The starting design was a 112-residue nanobody, modelled against a mostly helical surface of a YCII-related domain-containing protein from Betaproteobacteria.

Target sequence: MSLKHVVILRAGPQWQAGQPLRSQRFHVEHLAHWGKWLNKGLLLEGGHFMDHSGGLMILAEGVTEEDAMDFASKDPAVKNGVLIAYVKPWYQTVTSLVAAPTARPRDPDRF

Starting nanobody: EVQLVESGGGLVQAGGSLRLSCVASGITISESAMAWYRQPPGNERDWVATILDEETAYADSVKGRFTVSRDNAKNTLYLQMNSLEPEDTATYYCWDFWNNIWGQGTLVTVSS

Modelled complex:
């Protein structure tokens, strides 16, 4: 059991309605921004909701609410109003003891 | 089975140019978000550039000097580096964002 922070991303005022995340302005800058924390081990999992309503970032233990909000606020998609970020403390009470499969399903929004 | 192999590094004088290549096998780079990172000696890896579809993004320190591109027929990612400075000295890595796969790196040394 552990306390983590999660970042909930929602469509902001500049989101282009009816379009997936990968077609939004600043999409590549958004990926590059979060890629930096992924490579430092500070972002554990990230993804987007398939209803095009936003995404979720699960952060490593030890990342504070302040650090999470500071980093999320510097995401170019957040800075430009395409996304709105909310940080929530999340107490992980259950997790699998069995390693997850390594195969990933195809994300249709990547095409 | 999936591999990324960087090449094109070497010693270059300040103000010079180099083109790095990253040849991919086992994946199709046009279907992924691809990036260049660099690790200066004794430092952490720093983001350099990302390409997805026809869109690109660059770190502020390299904007206007570096260009990321790809040749889908050769399954190869490129980094064109112009107006090189001594602070560009680093090992350069290509990275497949979706699959979280790194190349082994190619060393670029920029002398004054």
């Amino acid at each position: 059991m552990s306390l983590k922070h999660v970042v909930i991303l929602r469509a902001g005022p500049q989101w282009q309605a009816g379009q997936p995340l990968r077609s939004q302005r600043f999409h590549v800058e958004h990926l590059a921004h979060w890629g930096k924390w992924l490579n430092k081990g500070l972002l554990l999992e990230g993804g987007h909701f398939m209803d095009h309503s936003g995404g979720l970032m699960i952060l490593a233990e030890g990342v504070t609410e302040e650090d999470a909000m500071d980093f999320a606020s510097k995401d170019p998609a957040v800075k430009n109003g395409v996304l709105i970020a909310y940080v929530k403390p999340w107490y992980q009470t259950v997790t699998s003891l069995v390693a997850a499969p390594t195969a990933r399903p195809r994300d249709p929004d990547r095409f | 089975e999936v591999q990324l192999v960087e090449s094109g590094g070497g010693l270059v004088q300040a103000g010079g140019s180099l083109r790095l290549s990253c040849v991919a096998s086992g994946i199709t780079i046009s279907e992924s978000a691809m990036a260049w990172y660099r690790q200066p000696p004794g430092n952490e890896r720093d983001w350099v550039a990302t390409i997805l579809d026809e869109e690109t993004a660059y770190a502020d320190s390299v904007k206007g000097r570096f260009t990321v591109s790809r040749d889908n027929a050769k399954n190869t990612l490129y980094l064109q580096m112009n107006s090189l400075e001594p602070e560009d000295t680093a090992t350069y890595y290509c990275w497949d964002f979706w699959n979280n796969i790194w190349g082994q790196g190619t060393l670029v040394t920029v002398s004054s």

Residues are numbered sequentially along each chain, not by an antibody scheme. The nanobody's CDR2 lay against target R22, V28 and E29, and its CDR3 covered target L31, G35, L38 and N39 and reached toward R110. Framework residues Y37, W47 and W102 met the target helix between A32 and N39, while E31 in CDR1 touched target F111. All structures and binding changes described here were computed by a model, not measured.

Trial 1 made the substitution W95N in CDR3, where the tryptophan had rested on target G35, L38 and N39. It was predicted to weaken binding greatly. The asparagine held no consistent contact, and although binder F97 picked up target L38, binder Y37 lost its hydrogen bond to target N39. Glycine leaves an open patch on a helix, which a broad ring can probably cover far better than a small amide.

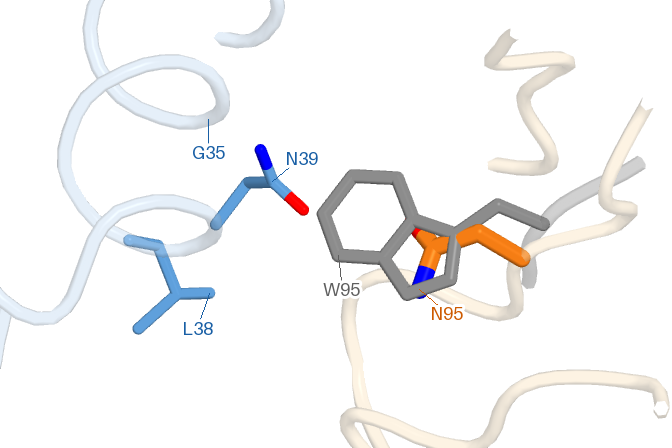
W95N beside target G35, L38 and N39, with the old side chain in gray, the new one in orange and target residues in blue. Throughout, dashed lines are the polar contacts of just the one model drawn; the text goes by what most predictions agree on, which may be fewer bonds.

Trial 2 replaced the same tryptophan with glutamate, W95E. The modelled interface deteriorated sharply, and the variant could not be placed reliably. Like asparagine, glutamate lacks a large nonpolar face, and burying its charge would probably add a further cost.

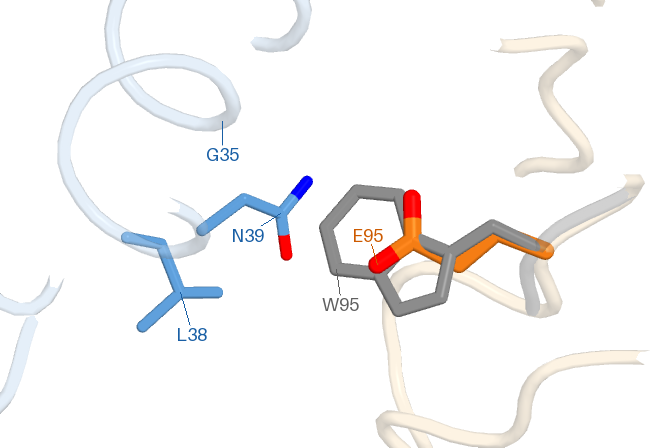
W95E laid onto the earlier design's pose, with target G35, L38 and N39.

Trial 3 moved to CDR2 with E55I, changing a glutamate that leaned on target V28. This was computed to be highly unfavorable, and no dependable binding arrangement emerged. Isoleucine might seem a natural partner for valine, but its branched, wholly nonpolar side chain may suit this spot less than a flexible one with a polar tip.

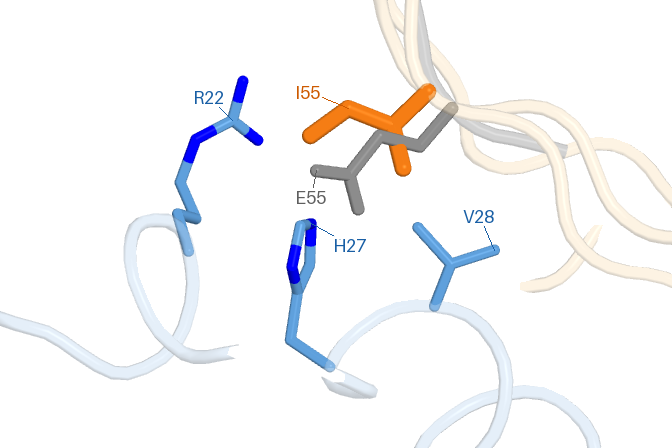
E55I with target R22, H27 and V28.

In trial 4, E55R reversed the charge of that same residue next to target V28. The substitution was predicted to strengthen binding, and the variant became the running best. The arginine kept the V28 contact and added a hydrogen bond to the backbone of target R22, while binder F97 lost touch with target G35. Its reach and hydrogen-bond donors apparently outweighed the cost of sitting near R22's own positive charge.

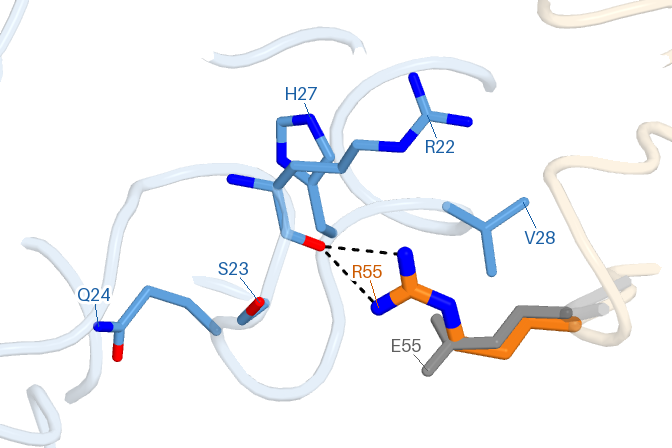
E55R with target R22, S23, Q24, H27 and V28.

Trial 5 added F97L in CDR3, where the phenylalanine now rested only on target L31. The modelled interface improved, so the design carrying E55R and F97L became the running best. Leucine preserved the L31 contact. Binder Y37 traded its hydrogen bond to target N39 for one to the backbone of target K36, and binder W98 came to lie against target R22. The smaller side chain may have let its neighbors settle more closely.

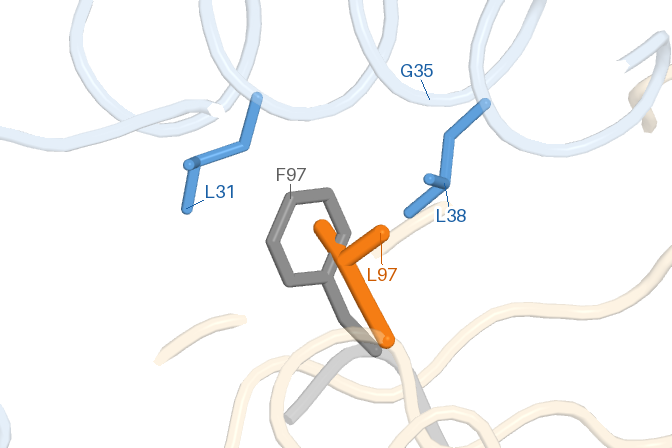
F97L with target L31, G35 and L38.

Trial 6 tested D53L on the CDR2 aspartate that formed a salt bridge with target R22. A large loss of binding was predicted. Leucine found no lasting partner, and binder L52 and W98 both lost their contacts with R22. The salt bridge may therefore also have held the arginine where other residues could lie against it.

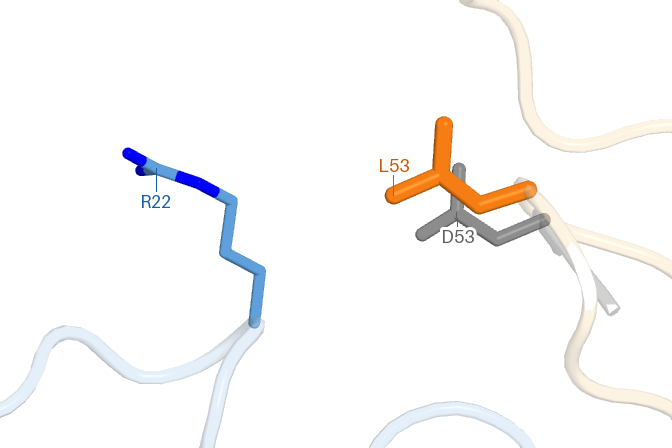
D53L with target R22.

Trial 7 exchanged the same salt-bridging aspartate for asparagine, D53N. This was predicted to be strongly deleterious, with the nanobody's placement left uncertain. Asparagine has nearly the shape of aspartate and can still form hydrogen bonds, so the negative charge was probably what mattered.

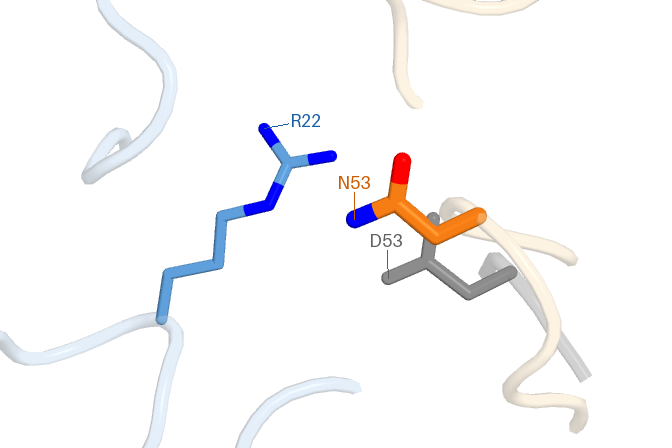
D53N with target R22.

In trial 8, T56Y enlarged a CDR2 threonine that only grazed target V28. The predicted effect was neutral, and the running best stood. The tyrosine merely brushed target V28 and E29, although binder L52 gained a contact with target L31. The ring seemed too peripheral to bury much surface.

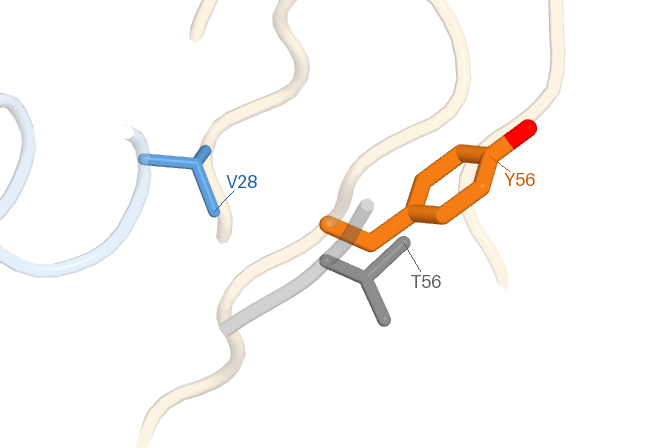
T56Y with target V28.

Trial 9 returned to the aspartate paired with target R22, this time with D53S. The computed result was very unfavorable, and the model settled on no trustworthy complex. Leucine, asparagine and serine differ in size and polarity but all lack charge, which supported the inference that R22 needed an acidic partner here.

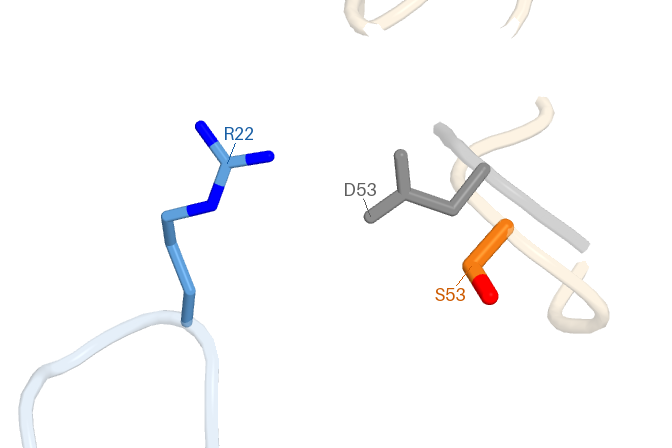
D53S with target R22.

Trial 10 made T50A in CDR2, shortening a threonine that sat against target V28. Predicted binding weakened drastically, and the variant's orientation was unresolved. Removing a methyl and a hydroxyl group may have left a gap in a closely fitted region.

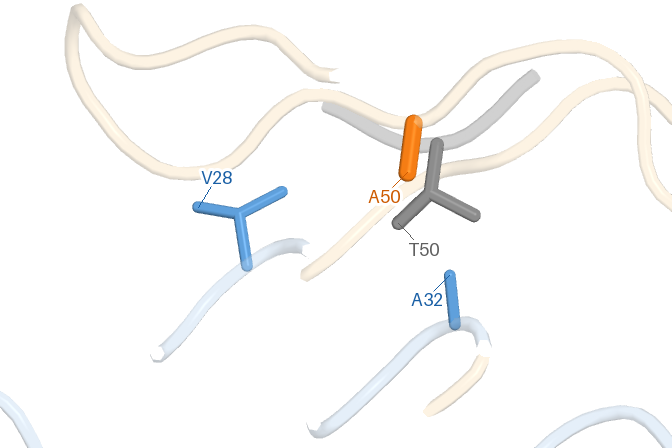
T50A with target V28 and A32.

Trial 11, T56D, put an acid in place of the threonine at the fringe of target V28. The modelled interface was essentially unchanged, and the substitution was not kept. Aspartate touched V28 just as lightly, and its charge probably remained exposed to water.

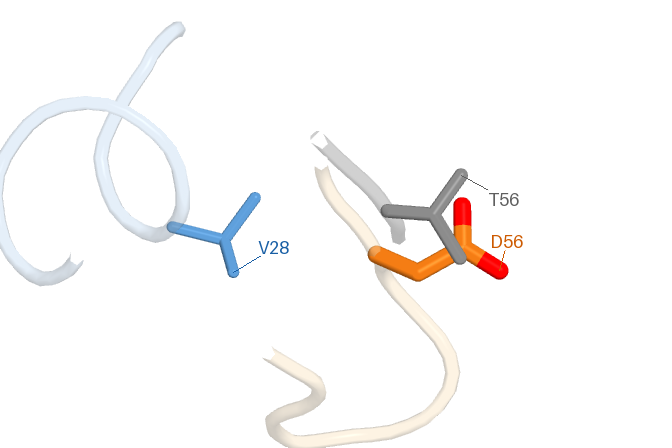
T56D with target V28.

Trial 12 tested W98Q in CDR3, where the tryptophan lay against target R22 and R110. It was predicted to be neutral and was not carried forward. Glutamine made no persistent contact, and binder R55 lost its hydrogen bond to the backbone of target R22. The contacts do not explain why these losses cost so little, and the result cautions against crediting that bond alone for the predicted gain from E55R.

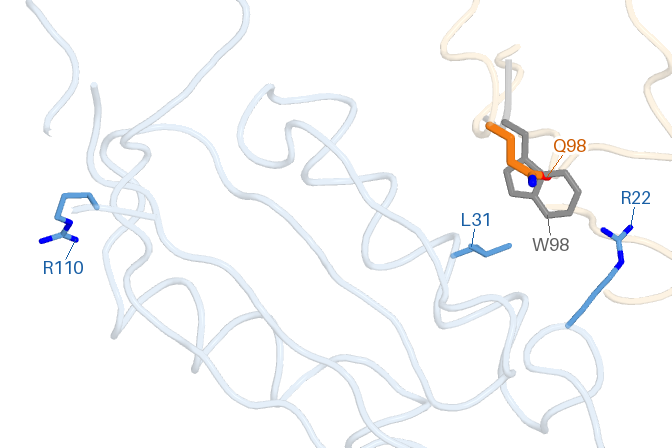
W98Q with target R22, L31 and R110.

In trial 13, A57N altered a CDR2 alanine that touched target E29. The modelled interface deteriorated severely, leaving no reliable picture of the complex. An amide could in principle hydrogen-bond to glutamate, but there may have been too little room for it so close to the helix.

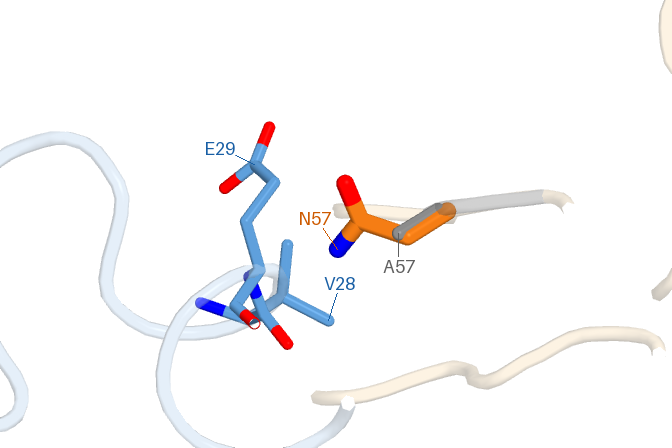
A57N laid onto the earlier design's pose, with target V28 and E29.

Trial 14, T56S, removed a methyl group from the threonine skimming target V28. Predicted binding stayed about the same, and so the running best was retained. Serine kept the faint V28 contact, while binder W98 lost target R110. With aromatic, acidic and small side chains all tolerated, position 56 appeared to contribute little.

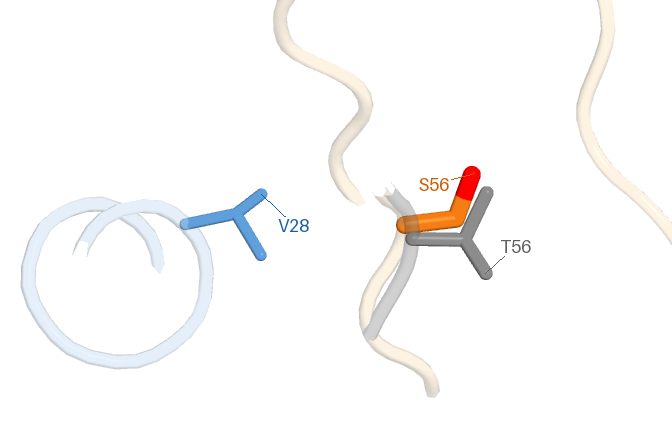
T56S with target V28.

Trial 15 made S32Y in CDR1, at a serine with no regular target contact. This was computed to be unfavorable, though less so than the substitutions at position 53. Tyrosine found no stable partner either, and binder W98 lost its contact with target R22. Since W98Q had been tolerated, that loss hardly explains the result, though the ring may have disturbed the nearby loops.

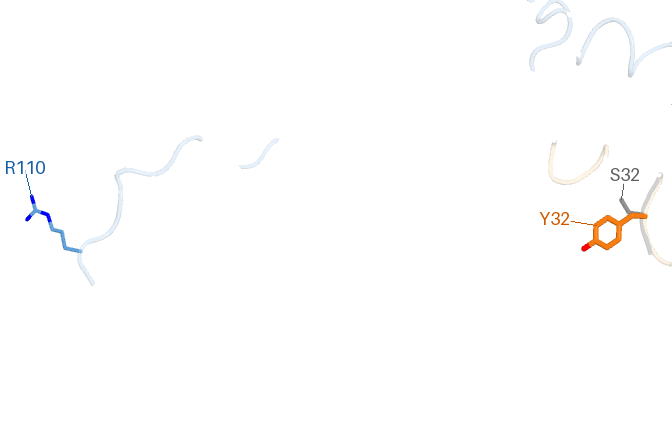
S32Y with target R110.

Trial 16 placed a histidine at the threonine resting on target V28, T50H. The substitution was predicted to be highly deleterious, and the model could not position the variant with confidence. With both a smaller and a larger residue faring badly, this site probably required something close to threonine's size and shape.

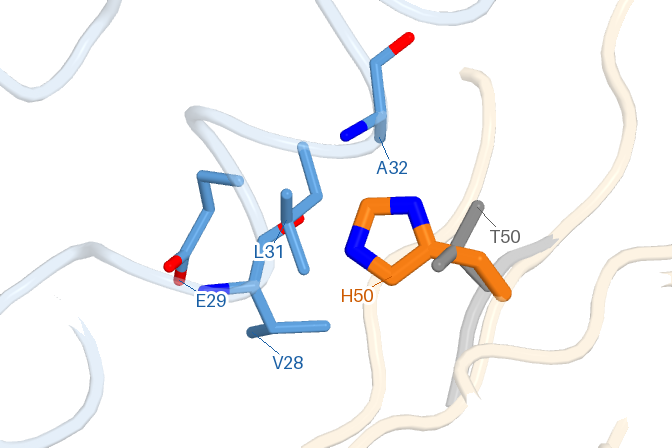
T50H laid onto the earlier design's pose, with target V28, E29, L31 and A32.

The best design overall was the one from trial 5, carrying E55R and F97L. It was predicted to bind far more strongly than the starting nanobody, and its interface was modelled with confidence.

Final nanobody: EVQLVESGGGLVQAGGSLRLSCVASGITISESAMAWYRQPPGNERDWVATILDERTAYADSVKGRFTVSRDNAKNTLYLQMNSLEPEDTATYYCWDLWNNIWGQGTLVTVSS

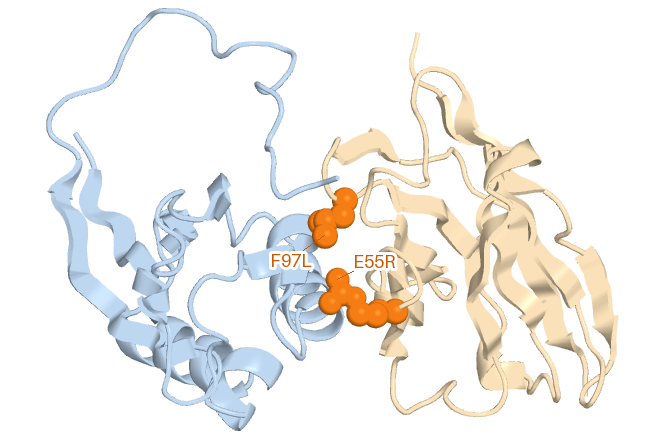
The whole final complex, with the target in pale blue, the nanobody in pale orange and the substituted side chains, R55 and L97, as orange spheres.

Taken together, the predictions favored a binder that covered the target helix with nonpolar surface and gave target R22 an acidic partner. That meant a broad ring at binder position 95, over target G35, L38 and N39, and aspartate at 53. Against target V28 and E29, they favored the compact threonine at 50 and alanine at 57. Arginine was preferred at 55, lying along target V28 and reaching the backbone of R22, and leucine was preferred to phenylalanine at 97, against target L31. Binder Y37, R45, W47, L52 and W102 also contacted the target in the final model, but were never varied.

Position 56 accepted every replacement tried and position 98 accepted glutamine, without predicted gain in either case. The predictions argued against removing the charge at 53, putting smaller polar residues at 95, shrinking or enlarging 50, and adding bulk at 57 or 32. They also disfavored isoleucine at 55, despite its nonpolar neighbor on the target.